# Fitting a minibinder to a polypeptide N-acetylgalactosaminyltransferase

The site on this enzyme from Haplochromis burtoni posed a problem of mixed chemistry. Aromatic and aliphatic side chains lay among histidines, amides and charges, so a binder had to cover greasy surface without stranding polar groups away from water. All structures and binding effects described here were computed, and none was measured.

Target sequence: MVDIGDVSQRKELRETLKCKPFKWYLENVYTSLSTWDNMLGYGVLRNDLLKSHCVDQGSVPGNIPILHECHFQQPQHCYYNTDGEIIIGGIASHNYNSDRCLVDPGSGSSPTLQDCPLAKTNELHMHWDFKQGQAIINKATNRCLEIVQGANFYYELIIQQCSGQSWRIEHLVTSF

Starting minibinder, 64 residues: SNEPLTPKQIDIIMRVFFFENYKDPEKMKKKFEDFVKEKTGKDVEDLTKDEFFDYLEEFYDKIQ

The predicted pose of the binder on its target:
Amino acid sequence: MVDIGDVSQRKELRETLKCKPFKWYLENVYTSLSTWDNMLGYGVLRNDLLKSHCVDQGSVPGNIPILHECHFQQPQHCYYNTDGEIIIGGIASHNYNSDRCLVDPGSGSSPTLQDCPLAKTNELHMHWDFKQGQAIINKATNRCLEIVQGANFYYELIIQQCSGQSWRIEHLVTSF
Amino acid sequence: SNEPLTPKQIDIIMRVFFFENYKDPEKMKKKFEDFVKEKTGKDVEDLTKDEFFDYLEEFYDKIQ
């Protein structure tokens, strides 16, 4: 009942939020052949230093990703592809009607989420070297996605000079 | 275009779609495969691209 009941709730949510019909998502999100040919991994993204927490899209509205206790829902759905893009918050997020890509702004410690097509057009630092169980390294800045412990055992998601932290994405399409 | 999906494309589309939409993706994926077989007599891999997504939408909207 619960897993099937979620279908009814999703239909109700779509109409309440005036979301696109399911067919629109299928025709515009799931039918892009390059999306499927290029996908390397998907699911929750976790740092080996703190496996109870997942990368999360953060506040809505907002463009600052965070580290949050894993709940495995769409805000924590991540994708990595052969172009080196890391998508956070689900494919064609209901909150944003687009894929949002992880970006290193080049300064400061805060990563951002930006619309993937726009980030590509504006040549933002959106391409990452990532191998399962290894660092996530920005190809343009050579900085790493990492976590640091703040006050009261809080962990923050940041970009900094690589210190050797490692990451795992939940599901691999092919070894990478 | 209406060219058939490759087996790799079908595999990853189904894995991701059911991952995104269901608490038990493998159970629901199997139910979808059975639904297609019942409706058409075909396996999912034998559908055209348009047929695949039309049945996936029908399954999503109507089959619990």

Each mutant was compared with the reference, the best design up to that point.

## 1. I13T+N21L+K23N

Predicted binding was reduced, and the starting design remained the reference. Binder I13, in helix 1, had rested against target W36, while N21 only grazed target Y30 and loop residue K23 had no steady partner. The mutant could not be placed reliably. A small, polar threonine may have covered the tryptophan poorly, but the replacements were not tested separately.

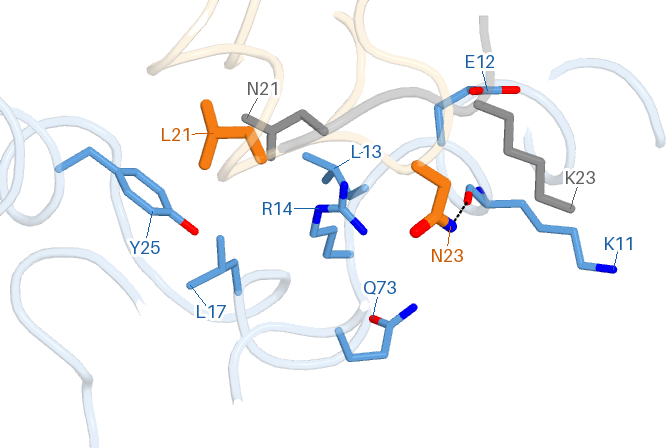
Binder K23N and N21L with target L13, R14, L17, Y25 and Q73, showing old side chains in gray, new ones in orange and target residues in blue. Each close-up shows one of several predicted models, with close polar atoms joined by dashes; a bond that most other predictions lack is treated as absent in the text.

## 2. E20D+Y22P+E57L

The modelled interface deteriorated sharply. Binder E20 had hydrogen-bonded to target H77 and Y79, E57 had leaned on target F22, and Y22 had brushed target R10. No dependable pose emerged afterward. Aspartate may have been too short to keep the hydrogen bonds, and proline may have distorted the loop after helix 1.

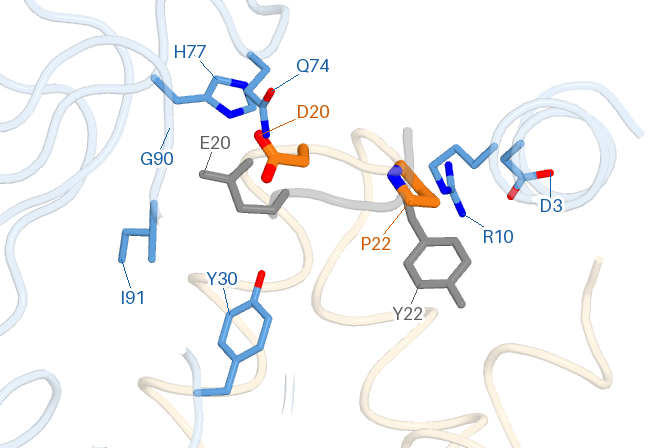
Binder E20D and Y22P, laid onto the earlier pose, with target R10, Y30, Q74 and H77.

## 3. L5F

Predicted binding was essentially unchanged, and the replacement was not kept. Binder L5, in the loop before helix 1, had touched target L33; phenylalanine met target S34 as the pose shifted. Binder F17 traded target F22 for L26, and I13 lost target W36, while V16 reached target Y30 and Y22 reached target D6. Gains and losses apparently cancelled.

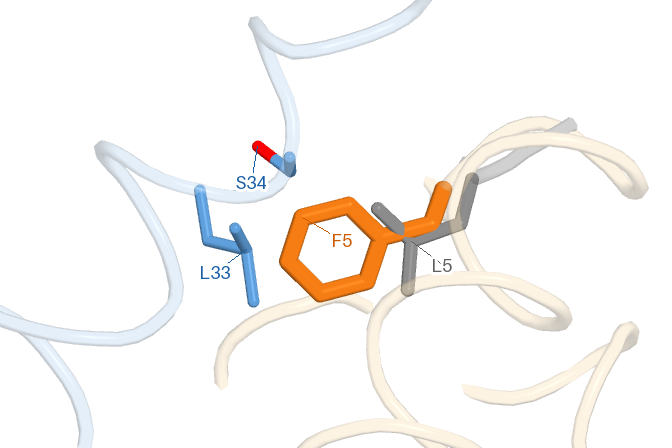
Binder L5F with target L33 and S34.

## 4. R15E+F53I

This pair was computed to be unfavorable. Binder R15 had hydrogen-bonded to target Y42 and the L172 backbone, while F53, in helix 3, had covered target L26 and Y30. The new placement was uncertain. Glutamate could not replace arginine as a hydrogen-bond donor, and isoleucine lacked the broad ring, so either might have contributed.

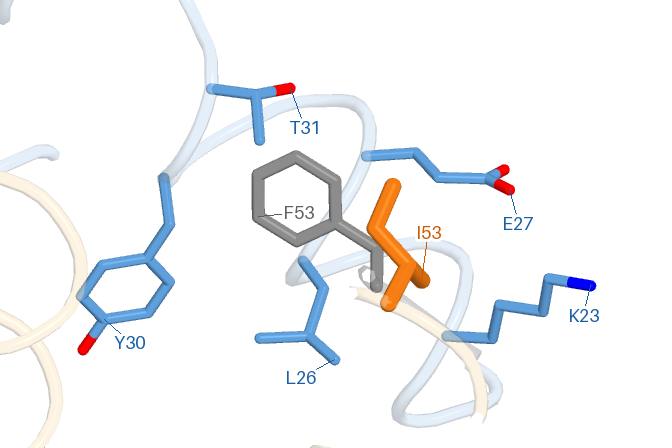
Binder F53I with target K23, L26, E27, Y30 and T31.

## 5. E20M

This single replacement was expected to hurt. Binder E20, in helix 1, had lain against target H77 and Y79 and hydrogen-bonded to both. With methionine, the binder had no well-defined position. Methionine kept a long, flexible chain but lacked the carboxylate, suggesting that this patch needed a polar partner as well as coverage.

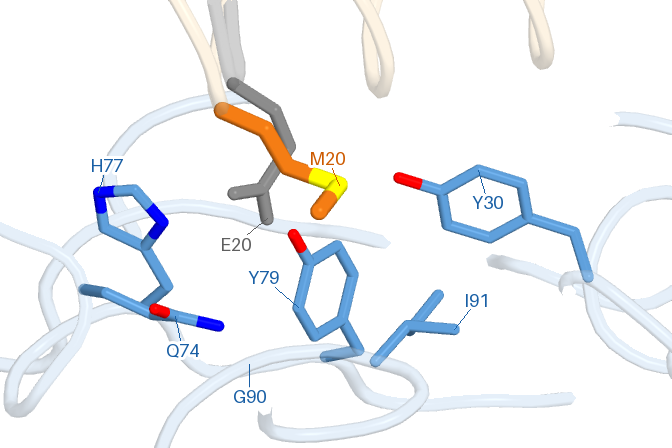
Binder E20M with target Y30, Q74, H77 and Y79.

## 6. F19L+E20V+D24A

Predicted binding was greatly reduced. Binder F19 had nestled among target Y42, G43, H77 and H171, whereas loop residue D24 had made no lasting contact. The mutant's contacts could not be read with confidence. Removing the E20 carboxylate again was a likely cost, and losing the neighboring ring may have added to it.

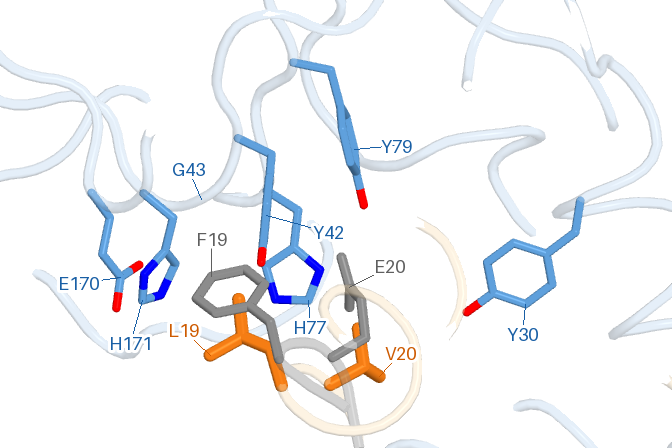
Binder F19L and E20V with target Y42, G43, H77, Y79 and H171.

## 7. I12G+I13P+D61E

The modelled interface deteriorated, leaving the starting design as the reference. Binder I12 had contacted target W36, M39, Y42 and V173, with I13 also on the tryptophan; D61 had only skimmed target R14 and F22. No reliable complex resulted. Glycine and proline both tend to disrupt helices, so they may have unsettled helix 1 besides removing nonpolar surface.

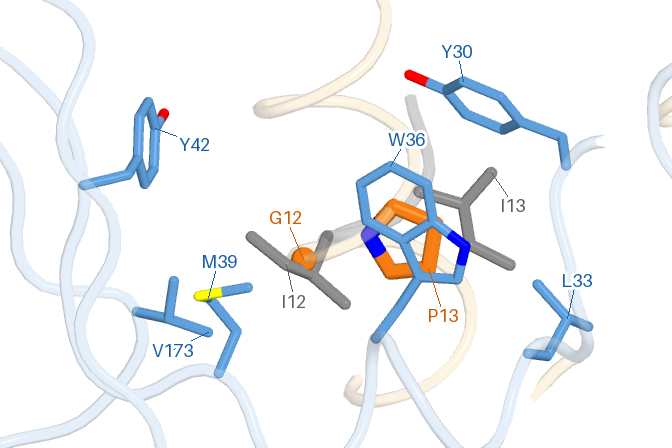
Binder I13P and I12G with target W36, M39, Y42 and V173.

## 8. K23Y

Predicted binding was improved, and this mutant became the reference. Neither lysine nor tyrosine at this loop position held a steady target contact. The pose shifted, however, and neighboring binder Y22 settled against target Q73 and H77 and hydrogen-bonded to the Q74 backbone. Binder R15 lost its bond to the backbone of target L172. The benefit seemed indirect, arising from a better-seated loop.

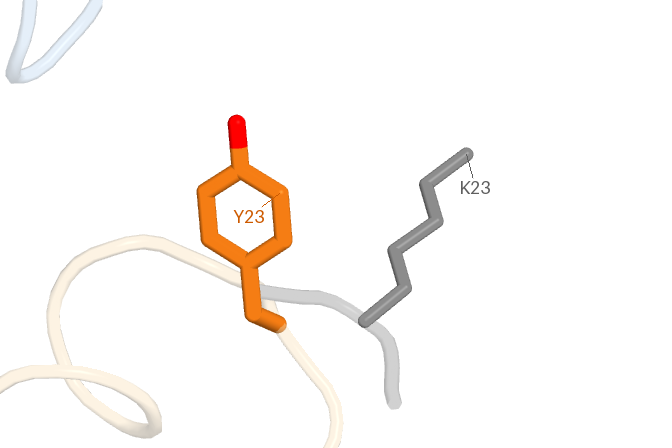
Binder K23Y, with the old binder laid onto the new pose and no target residue close enough to draw.

## 9. Y22T

Threonine was computed to be unfavorable and was not kept. It lost the tyrosine's contacts with target Q73, Q74 and H77 and formed no steady ones of its own, probably for lack of reach. Binder R15 regained its bond to target L172, V16 met target Y42 and L56 met target L26, but these gains evidently did not compensate.

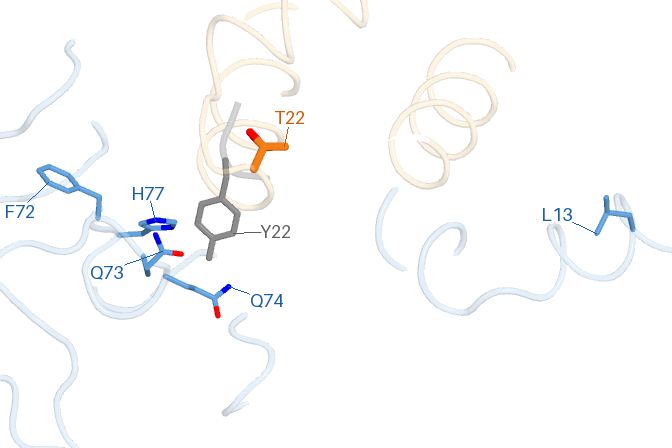
Binder Y22T with target F72, Q73, Q74 and H77.

## 10. I12S+F19Y

The modelled interface improved, and both replacements entered the reference. Binder Y19 kept the ring contacts with target Y42, G43, H77 and H171, lost that with Y79, and added a hydrogen bond to target E170. Binder S12 gave up target M39 and V173 but stayed against W36 and bonded to its backbone. Elsewhere, binder P25 gained target Y42 and F53 lost target T31. Either new hydrogen bond could have helped; neither was isolated.

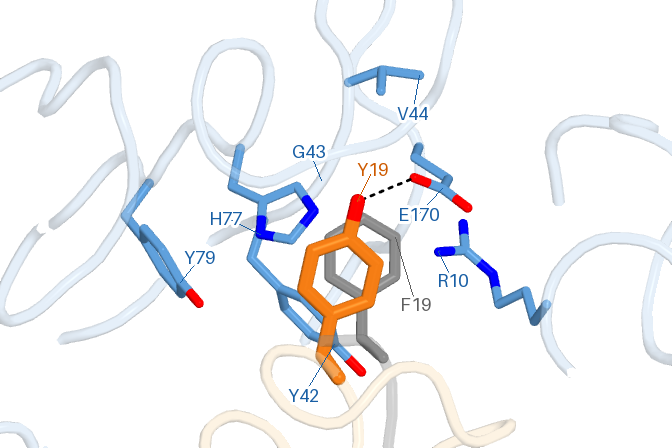
Binder F19Y with target Y42, G43, H77, Y79 and E170.

## 11. Y22M

Methionine was expected to hurt badly. In the current reference, binder Y22 lay against target L13, R14, L17, Q73 and H77, bonded to the Q74 backbone, and used its own backbone to bond to target R14. Methionine touched only target F72, and binder K8 lost its packing against target D37. A flexible nonpolar chain apparently could not stand in for a flat ring with a polar tip.

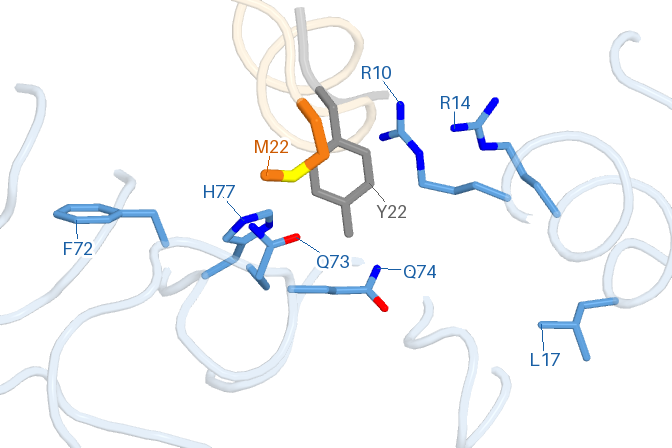
Binder Y22M with target R14, L17, F72, Q73, Q74 and H77.

## 12. I13L+F17Y+Y22D

Predicted binding was reduced, so the reference stood. Binder L13 lost the isoleucine's contact with target Y30, and Y17 kept target F22 but exchanged Y25 and Y30 for L26. Binder D22 left the tyrosine's partners and merely grazed target D6 and R10. Hydrogen bonds from binder R15 to target Y42 and from Y19 to target E170 also disappeared. Losing Y22 was a plausible cause, though perhaps not the only one.

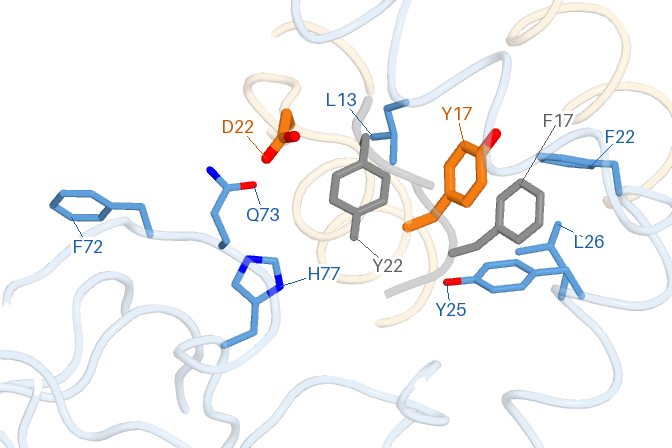
Binder Y22D and F17Y with target F22, Y25, L26, Q73 and H77.

## 13. R15L

Leucine was computed to be favorable and was carried forward. Binder R15 had contacted target M39 and Y42, with a hydrogen bond to the latter; leucine sat against target Y42 and H171. Earlier in helix 1, K8 gained target V173 and a bond to the M39 backbone, and Q9 bonded to target D37. A compact nonpolar side chain may have suited the two rings and let the helix settle better.

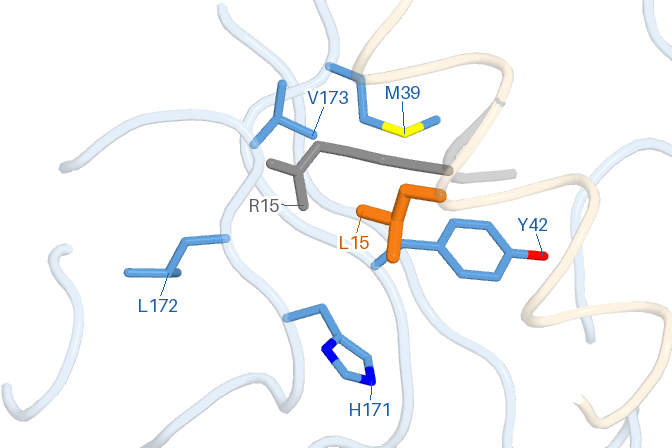
Binder R15L with target M39, Y42, H171, L172 and V173.

## 14. M14E

The modelled interface deteriorated severely, and the mutant was set aside. Binder M14, in helix 1, had no steady target contact, and the glutamate version could not be positioned with confidence. The new charge might have disturbed the binder's own packing, but the contacts did not explain the result.

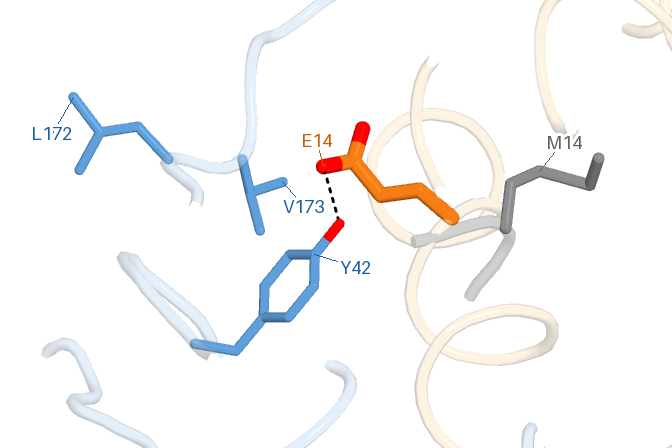
Binder M14E with target Y42, L172 and V173.

## 15. M14E+K30D+E57D

Together these replacements were expected to help, and all three joined the reference. Binder positions 14 and 30, in helices 1 and 2, had no steady target partner before or after. In helix 3, D57 kept the glutamate's contact with target F22, while Y60 lost its own. These contacts offered no reason for the gain. Since M14E alone had been strongly unfavorable, its effect apparently depended on one or both accompanying replacements.

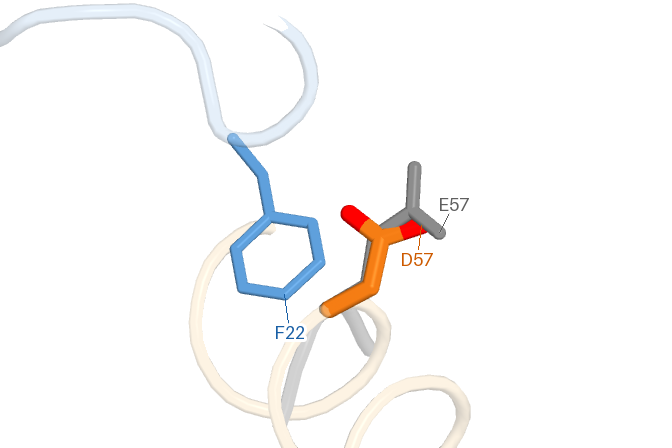
Binder E57D with target F22.

## 16. F59Y+K62G

Predicted binding stayed about the same, and the reference was retained. Neither helix 3 position engaged the target steadily in either version. The pose nevertheless moved, and binder Y22 lost its packing against target L13, R14 and L17. This hinted that those contacts mattered less than the ones it kept, including target Q73, Q74 and H77.

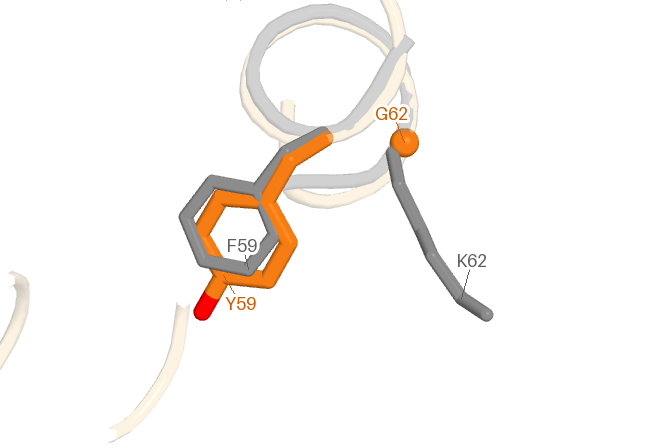
Binder F59Y and K62G, with the old binder laid onto the new pose and no target residue near enough to draw.

## 17. L5A+Y22H

The combination was computed to be unfavorable and was dropped. Binder A5 no longer reached target L33, and H22 only brushed target F72 and Q73. As the pose shifted, binder I13 and F17 left target Y30, and E20 lost a hydrogen bond to target Q74. Histidine's smaller ring seemed a poor substitute for tyrosine, although alanine may have shared the cost.

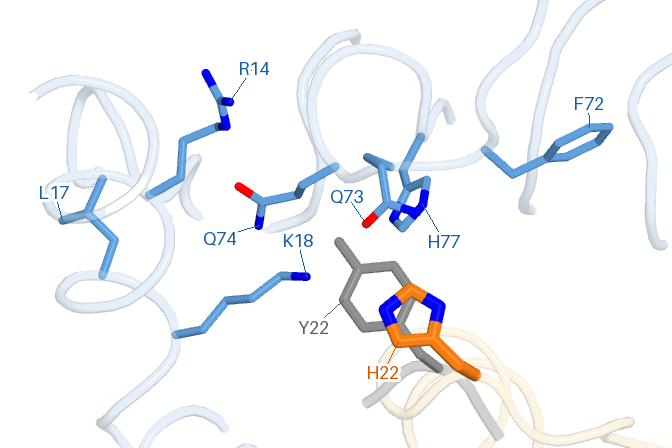
Binder Y22H with target R14, L17, F72, Q73, Q74 and H77.

## The final design

The best design overall was mutant 15, carrying I12S+M14E+R15L+F19Y+K23Y+K30D+E57D. Its predicted binding was greatly improved over the start, and its interface was modelled with confidence.

Final sequence: SNEPLTPKQIDSIELVFFYENYYDPEKMKDKFEDFVKEKTGKDVEDLTKDEFFDYLDEFYDKIQ

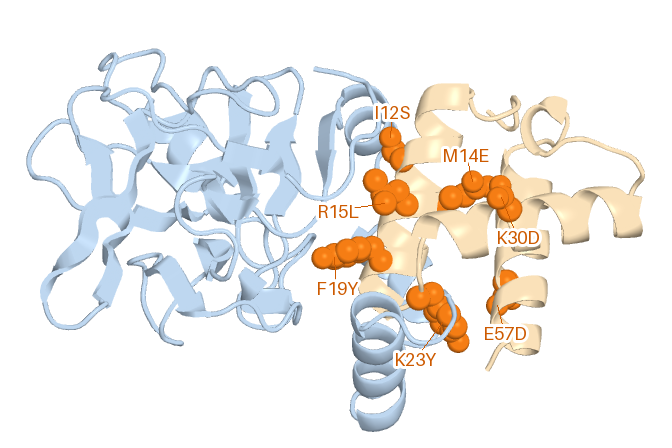
The whole final complex, with the target in pale blue, the binder in pale orange and side chains that differ from the start as orange spheres.

## What the predictions favored

Helix 1 carried most of the modelled interface. The favored design set nonpolar binder I13, L15, V16 and F17 against target F22, Y25, Y30, W36, M39, Y42 and H171, with leucine preferred over arginine at position 15. From helix 3, binder F53 covered target F22, L26 and Y30, joined at F22 by L56 and D57.

Polar partners bordered this packing. Binder K8, Q9 and S12 hydrogen-bonded to the target stretch from W36 to M39, and Y19 combined ring contacts with a bond to target E170, although S12 and Y19 were favored only as a pair. The predictions preferred glutamate at binder position 20, which finally bonded to target Y42, Q74 and H77. They also preferred tyrosine at 22, reaching target Q73, Q74 and H77, and at 23, which ended up against target R14.

The predictions argued against replacing binder E20 or Y22, since every mutant that did so fared worse. Less directly, they discouraged glycine and proline within helix 1 and the loss of rings at 19 and 53. Glutamate at binder position 14 was favored only alongside K30D+E57D, and was a replacement to avoid on its own.